Interviewer: A methionine lies amid the helical, largely hydrophobic site on our target, the putative catalytic core domain of a MazG NTP pyrophosphohydrolase from Massilia. Both helices of a 63-residue minibinder meet it.

The target sequence is: MSATNPHFMRIERAPYELGCLLRRLPRYLSDPALTDEQRDLASAAGDHANNYSTSLLAGLESLGRIIWSAALNDEEQVDRRDFADVGQMVATLATQLQYLDYLRGEVELHVHRDAKQGAAV

The starting binder is: MSNLTPEERKERKAEEASRAFMITLSKIKKIARNSDGLTPKEALRAVAKLYREFMAEEDRILA

The predicted pose of the binder on its target:
Amino acid sequence: MSATNPHFMRIERAPYELGCLLRRLPRYLSDPALTDEQRDLASAAGDHANNYSTSLLAGLESLGRIIWSAALNDEEQVDRRDFADVGQMVATLATQLQYLDYLRGEVELHVHRDAKQGAAV
Amino acid sequence: MSNLTPEERKERKAEEASRAFMITLSKIKKIARNSDGLTPKEALRAVAKLYREFMAEEDRILA
């Protein structure tokens, strides 16, 4: 992580910034080697994906603790709709984590290919 | 500006919805810290309510 990367800003906007940065990268791996700016963009996208994934995992941990506590207390008084909604949220979290893992893989592929070429552009 | 393709508009809306989801998660993390003294059932109900509110907000964003 580099504190000097101009594209790793506004970390509170990580989901939005991740999408914006990915749209500025080449769509195909057969494109020329990344420029310095594109390398910085890819690095920032990876950092945003890591930050977003960390936030989702912390949320999932919190959610699991709340579910666990409620289940051990008195489940008969909990509205089944509330339980279903929370379960659906767990599924949504998992889906978002899978998508971020895919995006992280795309970013890493760009960075790995560029490093293998050893090109200074 | 507002000169986005239809695909870009859909992506921007999806990103905005993801941000709304992260705000919801932030509130849930606060509930898990239990600074407000909720019982376990009250905490689960609060989480369910927050998620239902997020689903309604998501519908408005993606409409």

How is each mutation judged?

Designer: Against the parent, meaning the best design so far. Structures and binding effects alike are computed, not measured.

Interviewer: The first trial changes the binder's S to D at position 18, in helix 1, and R to Q at position 45, in helix 2. S18 grazes target P15 and Y52, and R45 grazes target D82. Is this variant predicted to bind less well?

Designer: No, better, and it becomes the parent. D18 lightly touches target Y52 and Q96, while Q45 stays at the edge of D82. Such faint contacts don't explain the gain, and neither mutation can be credited alone.

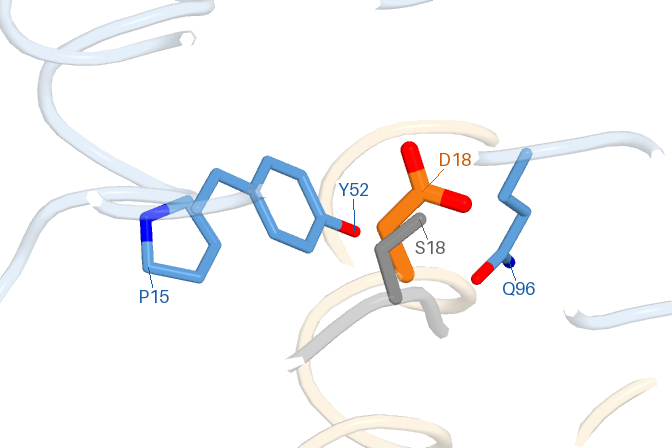
S to D at binder position 18, with the old side chain gray, the new one orange, and target P15, Y52 and Q96 blue. The close-ups each come from a single predicted structure, whose polar contacts are dashed; the text follows the consensus of the predictions, so the two can differ.

Interviewer: In helix 2, L44 nestles among target I66, I67, A70, V78, D82, F83 and V86. Characterise the effect of L to V at position 44.

Designer: Neutral: predicted binding is about the same, and the parent stays. Valine keeps only target V78 and D82, while binder P40 picks up target A70, which may offset the shorter reach.

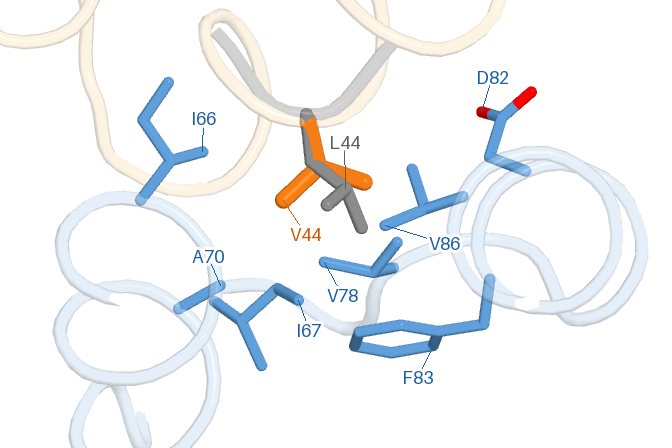
L to V at position 44, with target I66, I67, A70, V78, D82, F83 and V86.

Interviewer: K29, in helix 1, hydrogen-bonds to target S55, including its backbone, and lies against A58 and G59. Is K to H at position 29 harmful or helpful?

Designer: Harmful, the prediction suggests, so lysine stays. Histidine bonds to target S62 instead, and binder L25 gains target M89. The short ring probably cannot reproduce lysine's reach to S55.

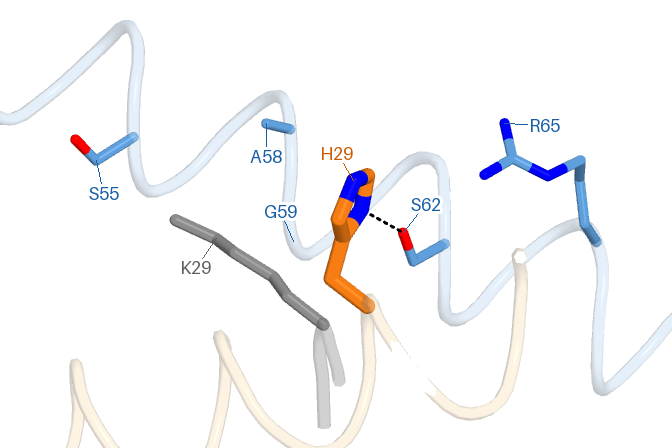
K to H at position 29, with target S55, A58, G59 and S62.

Interviewer: T39, in the binder's loop, just brushes target E76. True or false: T to Q at position 39 weakens predicted binding.

Designer: True, and it is dropped. Glutamine finds no lasting target contact, and binder K29 loses a hydrogen bond to target S55. Threonine may help cap the start of helix 2, though the contacts don't establish that.

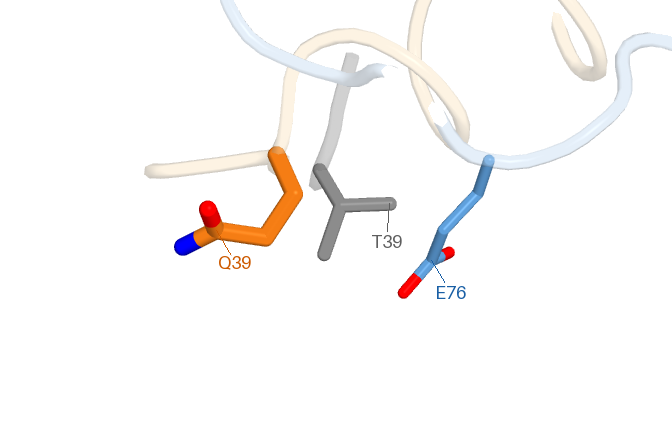
T to Q at position 39, with target E76.

Interviewer: I28, in helix 1, rests against target L63 and that central methionine, M89. With I to W at position 28, does the binder do less well than the parent?

Designer: Yes, it is predicted to bind far less well, and is discarded. No reliable bound arrangement emerges, so its contacts are unknown. The large indole probably doesn't fit between the helices.

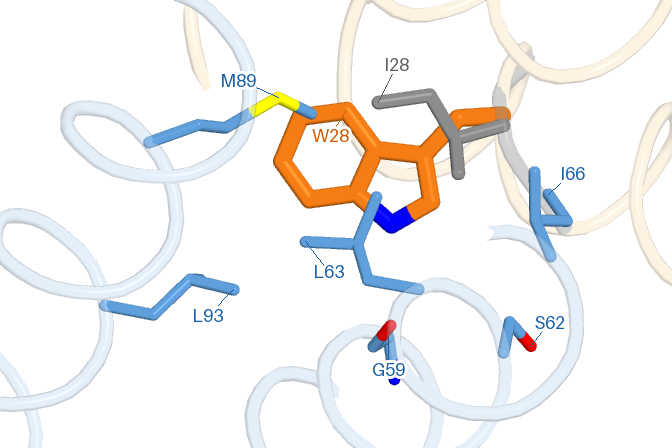
I to W at position 28, with target L63, I66, M89 and L93.

Interviewer: One turn away, binder L25 contacts target L56, G59 and L93. How would you characterise L to Q at position 25?

Designer: Very unfavourable: predicted binding suffers greatly, so leucine stays. The variant cannot be placed on the target with confidence. A likely cause is burying a polar amide among leucines that offer it no side-chain hydrogen bonds.

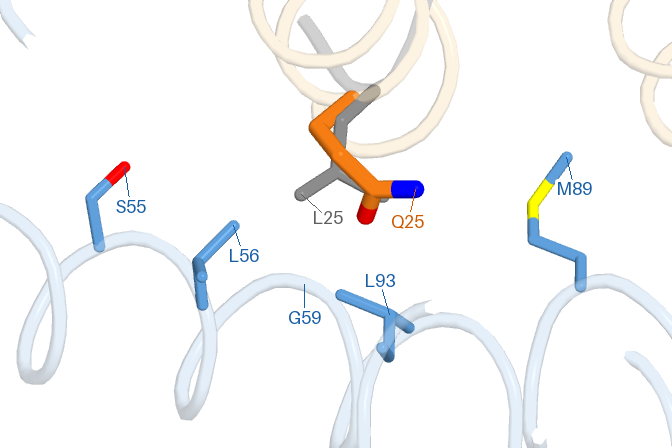
L to Q at position 25, with target L56, G59 and L93.

Interviewer: Late in helix 1, A32 sits against target S62 and I66. Does A to T at position 32 harm or help?

Designer: It appears to harm modelled binding, and the parent stands. Threonine only skims target S62, R65 and I66, and binder K29 loses a hydrogen bond to target S55. Its branched side chain may push the helices apart.

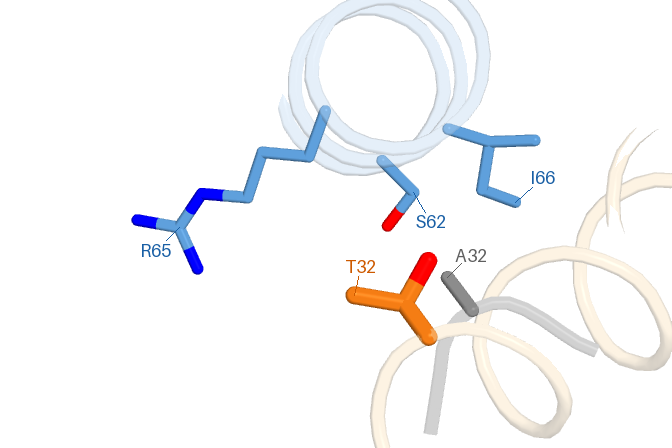
A to T at position 32, with target S62, R65 and I66.

Interviewer: Back to binder I28, against target L63 and M89. True or false: I to V at position 28 makes a weaker binder.

Designer: False, it is predicted to be far stronger, and becomes the parent. Valine touches the same residues with one carbon fewer. Taken with tryptophan, this suggests a tight space where a smaller hydrophobic side chain lets the helix settle.

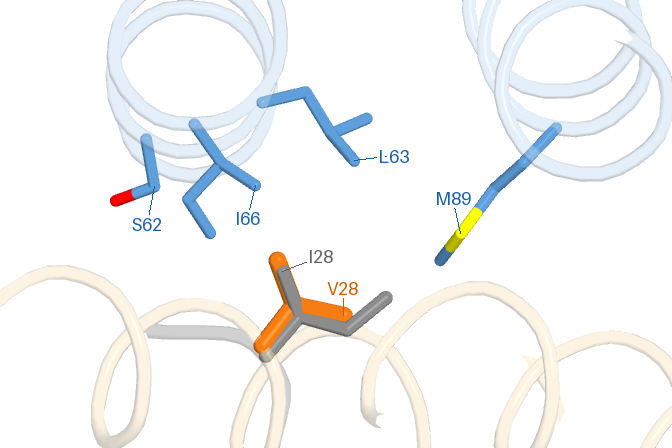
I to V at position 28, with target S62, L63, I66 and M89.

Interviewer: Now K to R at position 29 comes with V to I at position 47. K29 bonds to target S55, and V47, in helix 2, meets target I66 and V86. Does this variant bind less well?

Designer: Yes, less well in the prediction, so neither is kept. Arginine retains target A58 and G59 but loses the S55 bonds. Isoleucine adds target L63; elsewhere, binder I31 loses target I66 and binder P40 gains target A70. Lost bonds or crowding could be responsible.

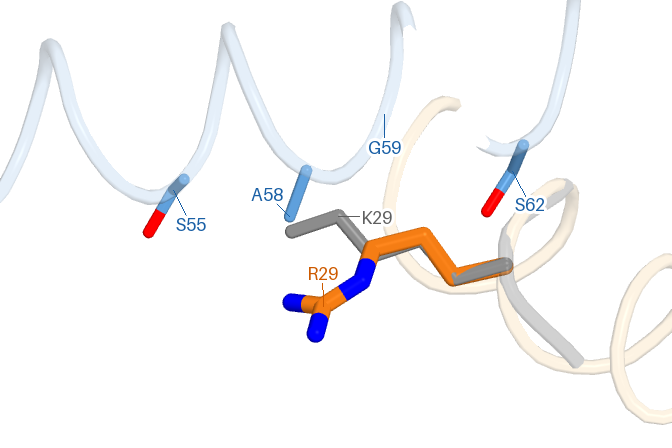
K to R at position 29, with target S55, A58, G59 and S62.

Interviewer: R19, in helix 1, makes only glancing contact with target E12, P15 and Y16. Characterise R to M at position 19.

Designer: Favourable: computed binding improves, and this is the new parent. Methionine lies against target P15 and Y16. Binder E15 and M22 also gain P15, though M22 leaves target S55 and L56. The proline and tyrosine rings probably suit a nonpolar neighbour better than a charged one.

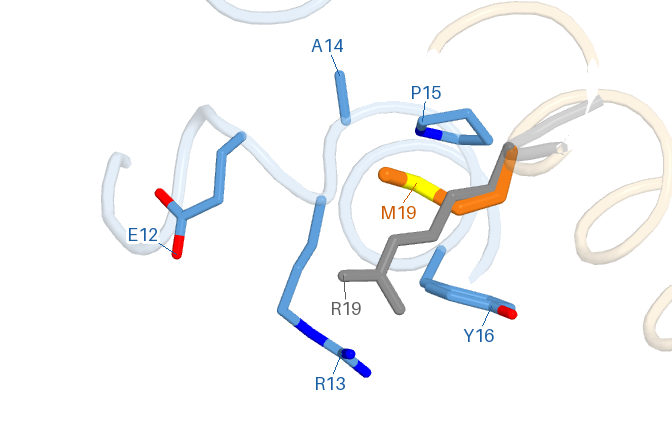
R to M at position 19, with target E12, P15 and Y16.

Interviewer: Binder L44 still occupies the patch around target I66, I67, F83 and V86. Is L to K at position 44 harmful or helpful?

Designer: Very harmful, by the prediction, so leucine remains. Lysine keeps only target A70. Binder K41 loses target V78 and its bond to the Q77 backbone, and binder V47 loses target V86. Since valine is tolerated, charge in a hydrophobic patch is the likely problem.

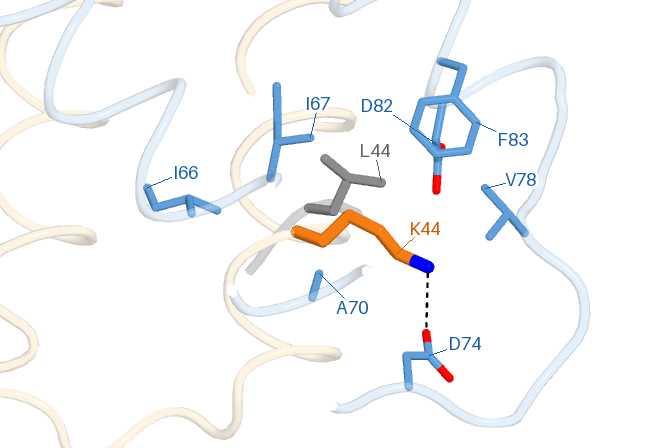
L to K at position 44, with target I66, I67, A70, V78 and F83.

Interviewer: Take M to L at position 19 with P to W at position 40. M19 covers target P15 and Y16, while P40, starting helix 2, meets target S69 and N73. True or false: the pair weakens binding.

Designer: True, modelled binding weakens, and both are dropped. L19 touches target R13 and P15 but not Y16, and W40 touches target I66, S69 and A70. Losing either the Y16 contact or a helix-starting proline might matter; this trial cannot separate them.

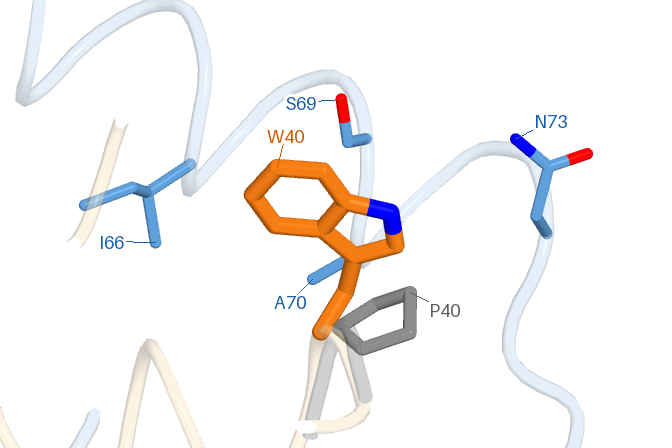
P to W at position 40, with target I66, S69, A70 and N73.

Interviewer: Next are K to S at position 29 and Y to L at position 51. K29 bonds to target S55. Y51, in helix 2, leans on target Q88 and M89 and hydrogen-bonds to T92. Does this variant bind less well than the parent?

Designer: Yes, far less well as computed, so the parent stays. Serine bonds to target S62 instead of S55, and leucine touches target D85 and M89 without the T92 bond. Giving up polar anchors on both helices plausibly explains the drop.

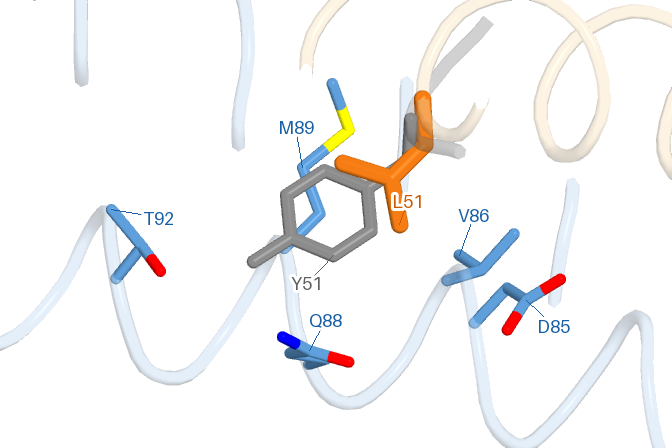
Y to L at position 51, with target D85, Q88, M89 and T92.

Interviewer: In helix 1, D18 now contacts target P15, and M22 contacts target P15 and Y52. Characterise D to W at position 18 together with M to F at position 22.

Designer: Neutral: expected binding hardly changes, and neither is adopted. Tryptophan reaches target Y52, Q96 and Y99, and phenylalanine adds target S55. But binder E11 loses its salt bridge to target R23, and binder E15 and E16 lose target P15 and Y16, respectively. Gains and losses may cancel.

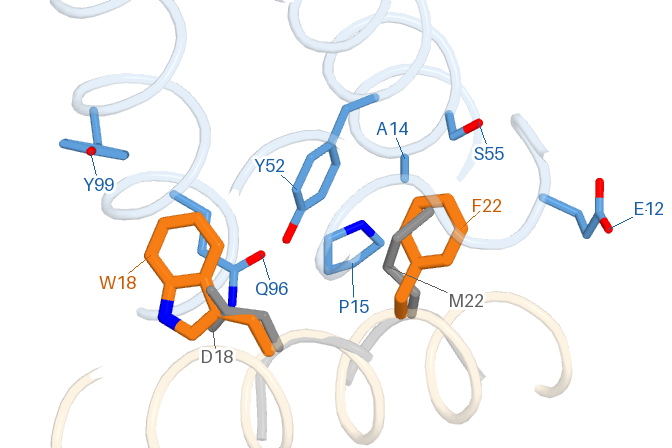
D to W at position 18 and M to F at position 22, with target P15, Y52, S55, Q96 and Y99.

Interviewer: With binder M22 on target P15 and Y52, and binder A32 on target S62 and I66, is M to L at position 22 plus A to S at position 32 harmful or helpful?

Designer: Neither, the prediction suggests, so the parent is unchanged. Both new residues keep those partners, though binder E16 loses target Y16. Serine may fit where threonine struggles because it is unbranched.

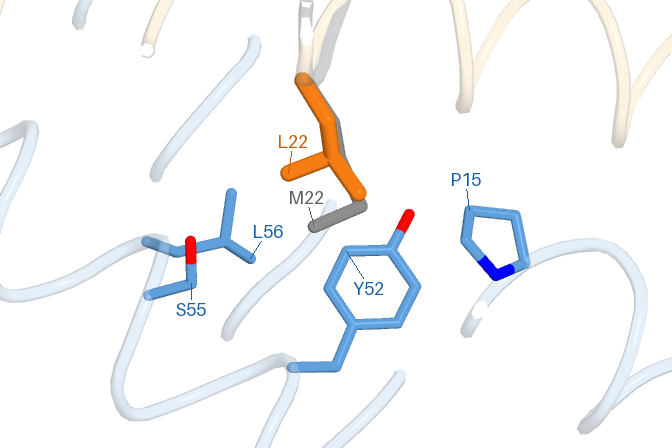
M to L at position 22, with target P15, Y52, S55 and L56.

Interviewer: Binder Y51 still meets target Q88, M89 and T92. True or false: Y to L at position 51, alone, makes a weaker binder.

Designer: True, it is predicted to be weaker, so tyrosine stays. Leucine again touches target D85 and M89, and probably suffers from lacking the ring and the T92 bond. The drop is smaller than with serine at position 29 included, implying that mutation carries its own cost.

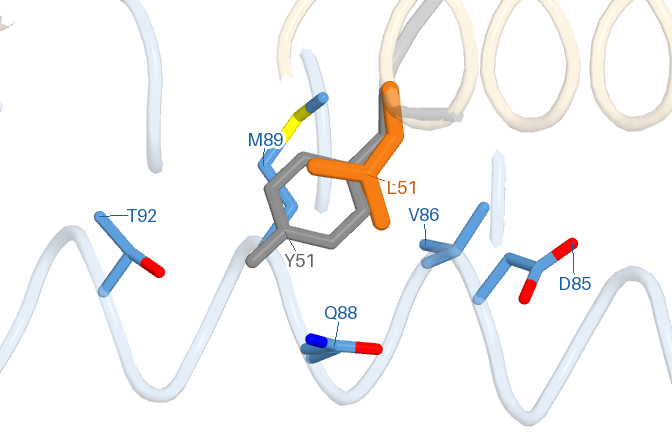
Y to L at position 51, with target D85, V86, Q88, M89 and T92.

Interviewer: Which design is best overall?

Designer: The one carrying S to D at position 18, R to M at position 19, I to V at position 28 and R to Q at position 45. Its interface is modelled confidently, and its predicted binding is far better than the starting design's.

Its sequence is: MSNLTPEERKERKAEEADMAFMITLSKVKKIARNSDGLTPKEALQAVAKLYREFMAEEDRILA

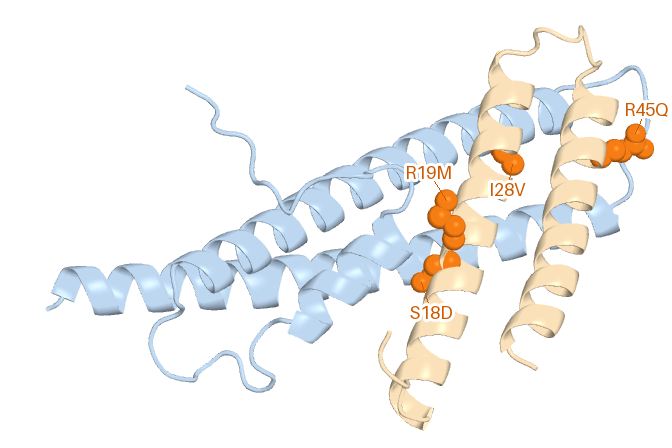
The whole final complex, with the target pale blue, the binder pale orange, and side chains that differ from the start as orange spheres.

Interviewer: What does this target want from a binder?

Designer: The predictions favour a closely fitted hydrophobic core. Binder F21, L25 and V28 cover the area around target M89 and L93, and binder L44 and V47 meet target I66 and V86. Position 28 does best with compact valine, 32 with something small, 44 with leucine or valine, and 19 with methionine against target P15 and Y16.

Around that core, they favour binder K29 bonding to target S55, binder Y51 bonding to target T92, and threonine at loop position 39. Modelled salt bridges join binder E11 and E15 to target R23, and binder R52 to target D82 and D85, though no trial mutates these. The predictions argue against bulk at binder position 28, branching at 32, a polar amide at 25, positive charge at 44, and giving up the hydrogen bonds of K29 or Y51.